Changing a nanobody against bacterial glutaredoxin

The target was a bacterial glutaredoxin: MSTTHEKIDQIVKGHPVVLFMKGTAQFPMCGFSGRAIQILKACGVDKPHTVNVLEDDEIRQGIKDYANWPTIPQLYVKGEFIGGSDIMMEMYQSGELQPLLAA

The starting nanobody, numbered sequentially along its chain, was: QVQLVETGGGLVQAGGSLRLSCVASGGTSDIKIIGWFRQAPGKERDFVAGIIVIRGRTYYQDSVKGRFTISRDNAKNTVYLQMNSLKPEDTAVYYCKALVFDGDPVPGFEYVWGRGTLVTVSS

All structures and binding effects described here were computed, not measured.

The first mutant carried Y59->R in the binder's CDR2. The tyrosine had hydrogen-bonded to target E96 and rested against E96, P99 and L100. Predicted binding was far weaker, and no reliable bound pose emerged. Although arginine can pair with glutamate, it probably could not replace a ring lying on this partly nonpolar helix.

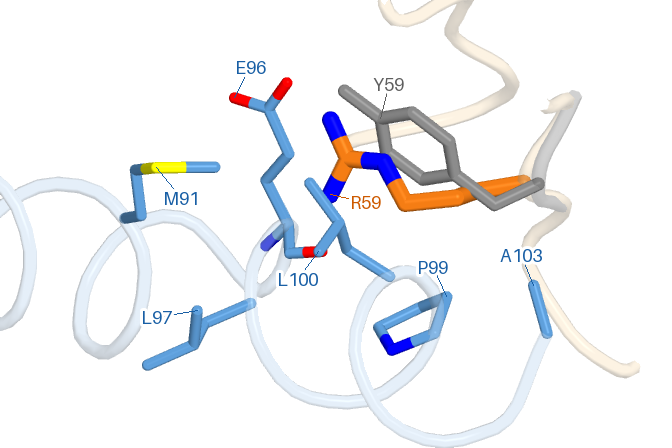
Y59->R overlaid on the incumbent's pose, with the old side chain gray, the new one orange, and target residues including E96, P99 and L100 blue. In every panel, a dashed line is a polar contact in that particular model; only those that persist from model to model count as bonds in the text.

The starting design remained the incumbent, the best so far, and next received P107->D in CDR3, where the proline had touched target P70. The modelled interaction got much weaker, leaving the binder's placement uncertain. Aspartate may have loosened the loop while bringing a charge to a nonpolar contact.

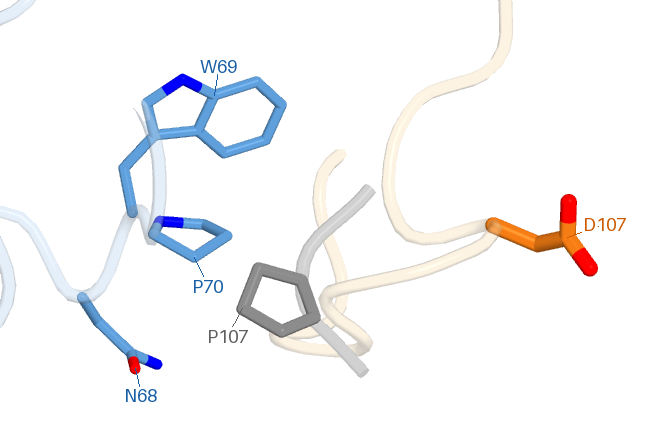
P107->D on the incumbent's pose, beside target N68, W69 and P70.

The next mutant combined R57->P, K97->H and P107->Q. In CDR2, R57 had formed a salt bridge with target E80, hydrogen-bonded to the backbone of target L100 and lain against the like-charged target K78. In CDR3, K97 had paired with target E90, and P107 had met target P70. Predicted binding became far weaker, with no dependable structure to inspect. Lost salt bridges or a backbone distorted by the new proline were plausible causes, but no single change could be blamed.

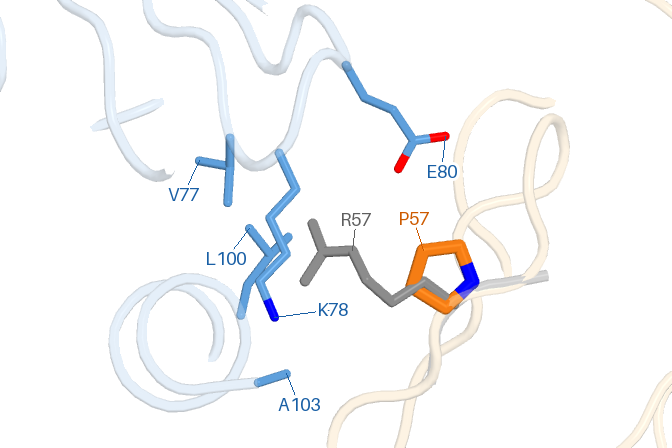
R57->P on the incumbent's pose, near target K78, E80 and L100.

Y59->Q again replaced the tyrosine that lay across target E96, P99 and L100. The result was a much weaker modelled interaction and no trustworthy pose. Glutamine can still donate a hydrogen bond, which suggested that this ability alone was not enough at the position.

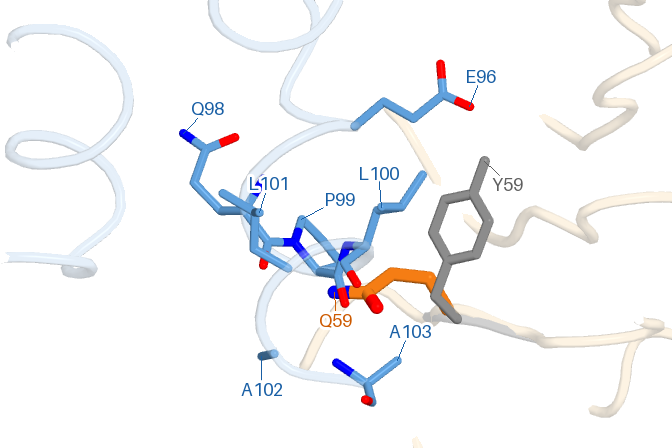
Y59->Q on the incumbent's pose, with target E96, P99 and L100.

Elsewhere in CDR2, I52->K replaced an isoleucine seated against target E80 and L100. Predicted binding was far weaker, and the complex could not be modelled with confidence. Despite the nearby glutamate, lysine probably paid too much to shed water from its charged tip beside a leucine.

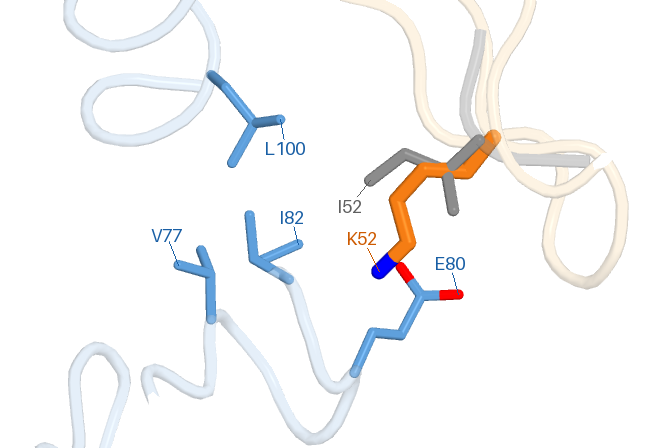
I52->K on the incumbent's pose, among target V77, E80, I82 and L100.

I52->K then appeared alongside I33->M in CDR1 and G108->D in CDR3. Binder I52 had leaned on target E80 and L100, whereas I33 had only grazed target M91, E96 and L100, and G108 had brushed target W69. The modelled interaction got far weaker, and its geometry was unresolved. Since the lysine had caused a large loss alone, little could be learned about the other two changes.

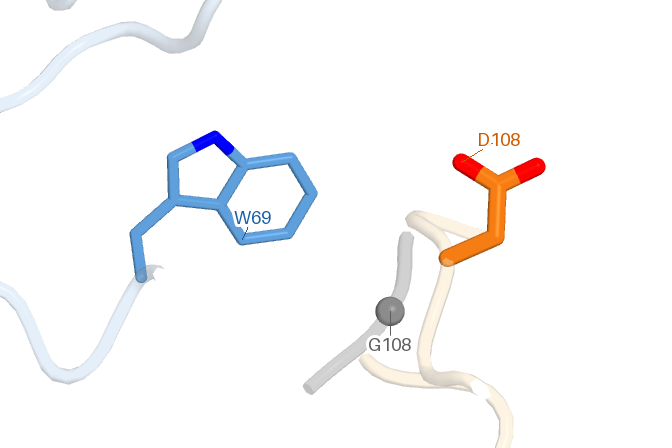
G108->D on the incumbent's pose, next to target W69.

Y59->I put a branched aliphatic side chain where tyrosine had bonded to target E96 and covered P99 and L100. Much weaker predicted binding followed, without a credible pose. Hydrophobicity alone apparently did not suffice, as isoleucine lacks tyrosine's reach, flat face and hydroxyl.

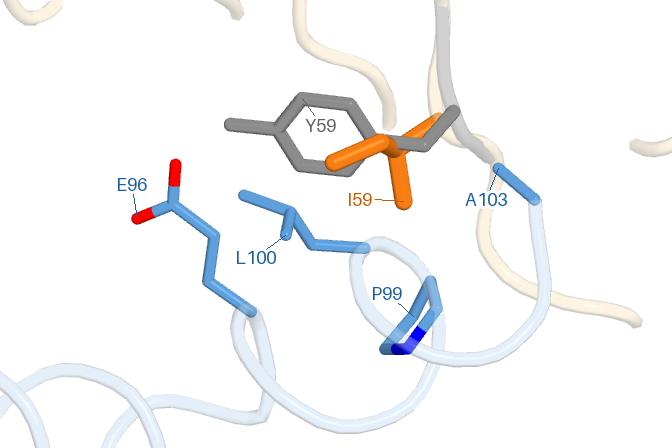
Y59->I on the incumbent's pose, facing target E96, P99 and L100.

Another mutant joined K32->V, Y59->V and P107->S. K32 in CDR1 had hydrogen-bonded to the backbone of target F81 and pressed against F81 and I82. Binder Y59 had covered target E96, P99 and L100, and binder P107 had touched target P70. Predicted binding came out far weaker, and no contacts could be assigned. This matched the earlier losses at positions 59 and 107, though each change's share was unknown.

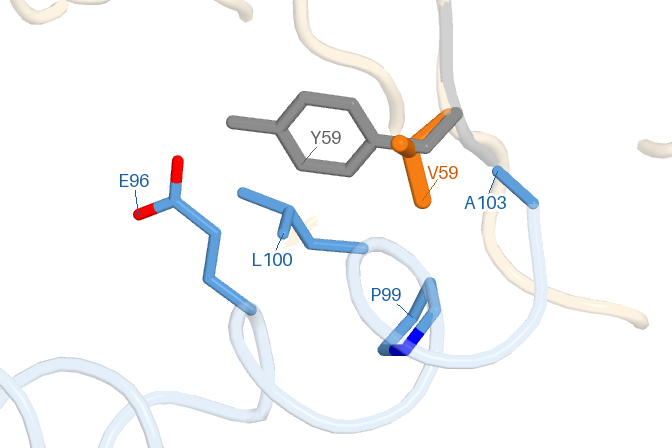
Y59->V on the incumbent's pose, near target E96, P99 and L100.

Y59->F, G108->Y and F109->L came next. Binder Y59 had offered a hydrogen bond to target E96, G108 had skimmed target W69, and F109 had nestled among target W69, F81, G83 and I87. The modelled interaction became much weaker, with no well-defined pose. The missing hydroxyl, added bulk at 108 and lost ring at 109 could each have contributed, so whether phenylalanine alone would serve at 59 stayed open.

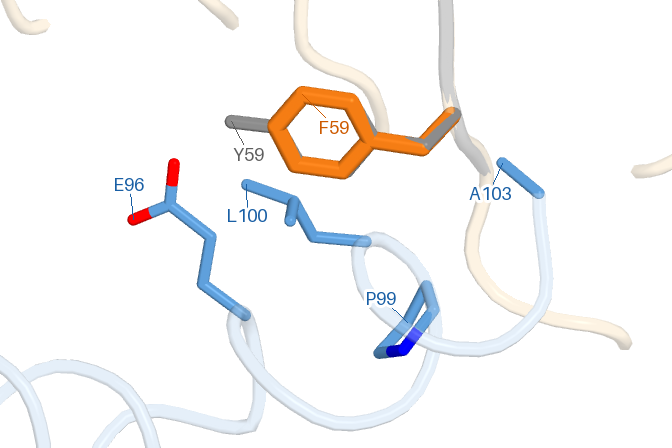
Y59->F on the incumbent's pose, beside target E96, P99 and L100.

R55->S, also made on the starting design, shortened a CDR2 residue that had lain against target E80 with its positive charge near target K13. Predicted binding was stronger, and this mutant became the incumbent. The serine hydrogen-bonded to target E80, although binder Y111 lost its hydrogen bond to target E90. The gain probably came from exchanging charge repulsion for a short polar contact.

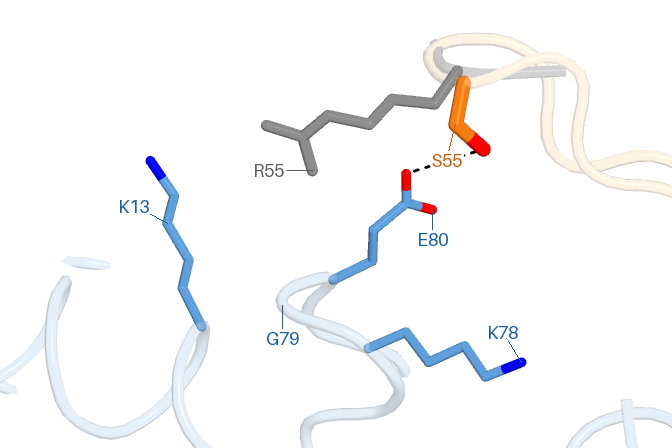
R55->S with target K13, K78, G79 and E80.

That design received three CDR3 changes, L99->R, F101->M and G108->S. L99 had made only glancing contact with target I82 and I87, while F101 had rested on target W69 and G108 had just reached it. The modelled interaction got stronger, and all three changes were carried forward. Binder R99 formed salt bridges with target E90 and E96 and lay along target M91. M101 settled against target F81 and I87, S108 still only brushed target W69, and binder K32 lost its bond to the target F81 backbone. A positive charge reaching the glutamates was an appealing explanation, but its effect was not isolated.

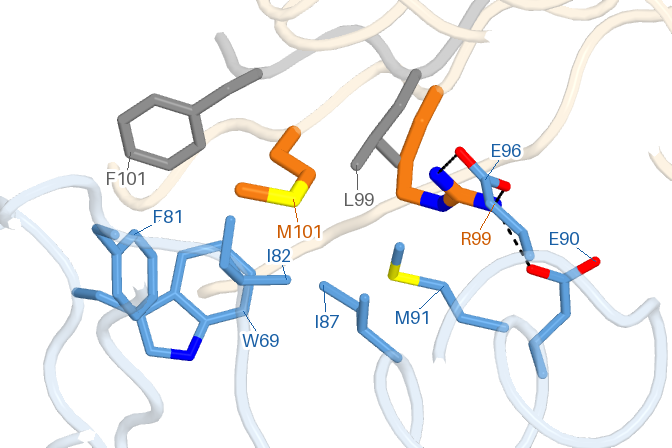
F101->M and L99->R among target W69, F81, I87, E90, M91 and E96.

On the new incumbent, R99->E reversed the charge that had paired with target E90 and E96 beside M91. Predicted binding turned far weaker, and the binder could not be placed reliably. Repulsion between the new glutamate and those of the target was the likely reason.

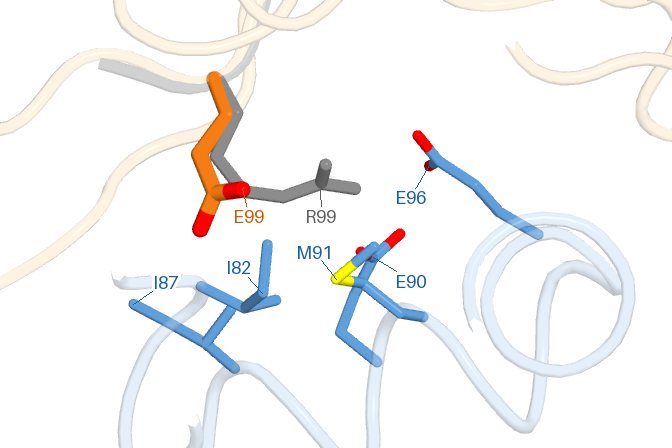
R99->E on the incumbent's pose, near target E90, M91 and E96.

S55->N, R99->L and Y111->S were then made together. S55 had hydrogen-bonded to target E80, R99 had bridged target E90 and E96, and Y111 in CDR3 had leaned on target E90. The modelled interaction got much weaker, yielding no convincing pose. Removing both arginine and tyrosine may have left target E90 poorly engaged, though the asparagine could also have mattered.

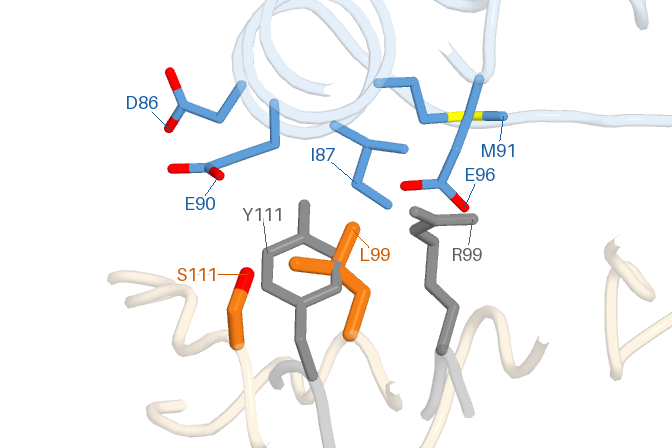
R99->L and Y111->S with target I87, E90, M91 and E96.

F109->I replaced a ring that, in this incumbent, contacted target W69, D86 and I87. Predicted binding was weaker, so the phenylalanine stayed. The isoleucine still reached target W69 and I87, but not D86. Binder R99 also lost its salt bridges to target E90 and E96 and its contact with M91, bonding instead to the backbone of target I82. The larger ring may therefore have helped to position the rest of CDR3.

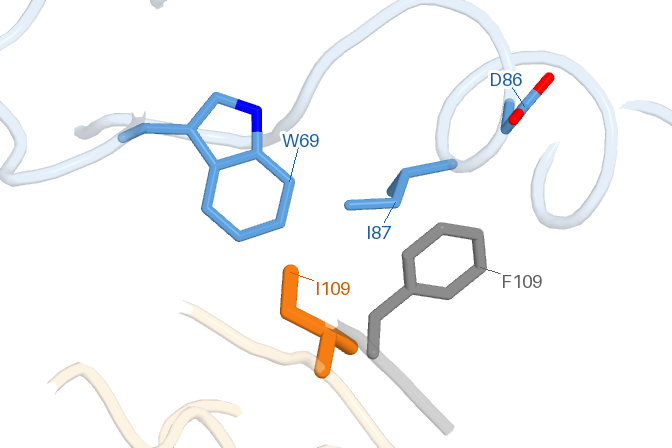
F109->I beside target W69, D86 and I87.

The following mutant carried I52->L, R57->I and D104->G. In the incumbent, I52 had touched target E80. R57 had paired with that glutamate, hydrogen-bonded to the backbone of target V77 and lain against the positive target K78, while D104 in CDR3 had scarcely reached target N68. Stronger predicted binding made this the new incumbent. L52 fitted against target E80, I82 and L100, I57 lay along target K78, and G104 had no persistent contact. Binder I54 now rested on target E80, and the backbones of binder I54 and S55 hydrogen-bonded to it. Fuller nonpolar packing, less repulsion and these backbone bonds probably outweighed the lost salt bridge, although the changes were not tested separately.

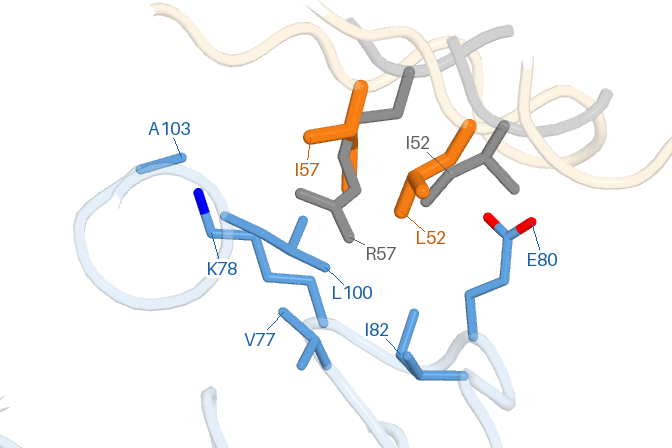
R57->I and I52->L among target K78, E80, I82 and L100.

K32->H, L52->D and I57->Y were applied to that design. K32 by then only grazed target E80, L52 sat against target E80, I82 and L100, and I57 touched target K78. The modelled interaction got far weaker, with no secure pose. Aspartate at 52 was a likely culprit, since it would put a negative charge beside a glutamate and nonpolar side chains, but the histidine and bulky tyrosine could not be excluded.

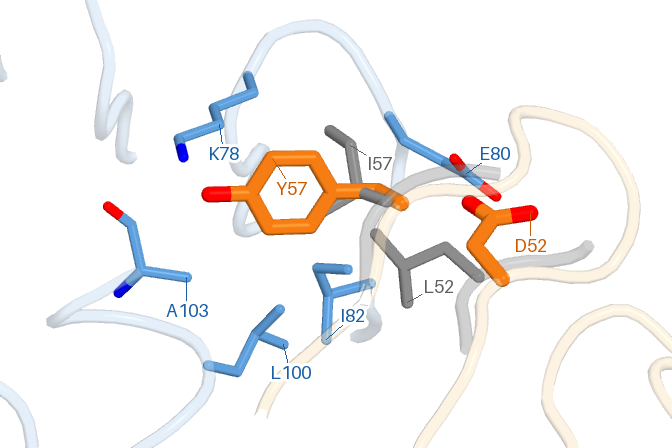
L52->D and I57->Y on the incumbent's pose, near target K78, E80, I82 and L100.

The best design overall thus kept I52->L, R55->S, R57->I, L99->R, F101->M, D104->G and G108->S, and its predicted binding was far stronger than that of the start. Its sequence was: QVQLVETGGGLVQAGGSLRLSCVASGGTSDIKIIGWFRQAPGKERDFVAGILVISGITYYQDSVKGRFTISRDNAKNTVYLQMNSLKPEDTAVYYCKARVMDGGPVPSFEYVWGRGTLVTVSS

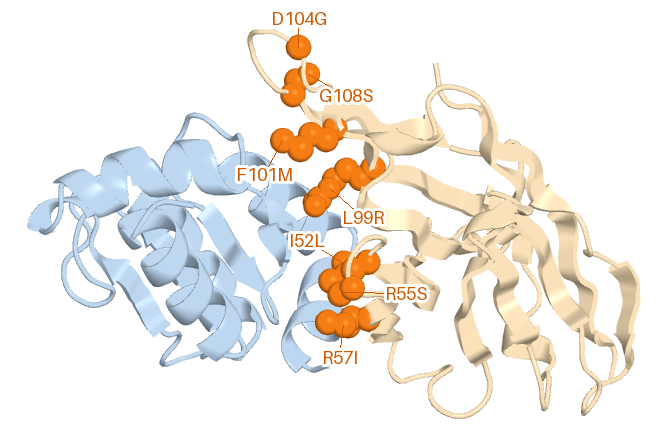
The whole final complex, with the target pale blue, the binder pale orange, and side chains that differ from the start as orange spheres.

In this confidently modelled complex, CDR2 gathered around target E80. The predictions favored leucine at binder position 52, a small polar serine at 55 and an uncharged isoleucine at 57, with the backbone at 54 and 55 bonding to the glutamate. They also favored keeping binder Y59 over target E96, P99 and L100. Nearby, framework F47 covered target G95, E96 and P99, and framework F37 met target S94.

In CDR3, the predictions favored nonpolar side chains around target W69: binder M101, P107 and the aromatic F109, which also reached target F81 and I87. Near target E90 and E96 they favored positive charge. In the final model binder K97 made those salt bridges and binder Y111 hydrogen-bonded to target E90, while binder R99 lay against target I87 and M91, so its long side chain may have mattered as well as its charge.

The predictions went against a charge at binder position 52, an acid at 99 or 107, and loss of the rings at 59 and 109. Positive charge appeared to suit the target's E90 and E96 patch, but was better avoided beside its K13 and K78.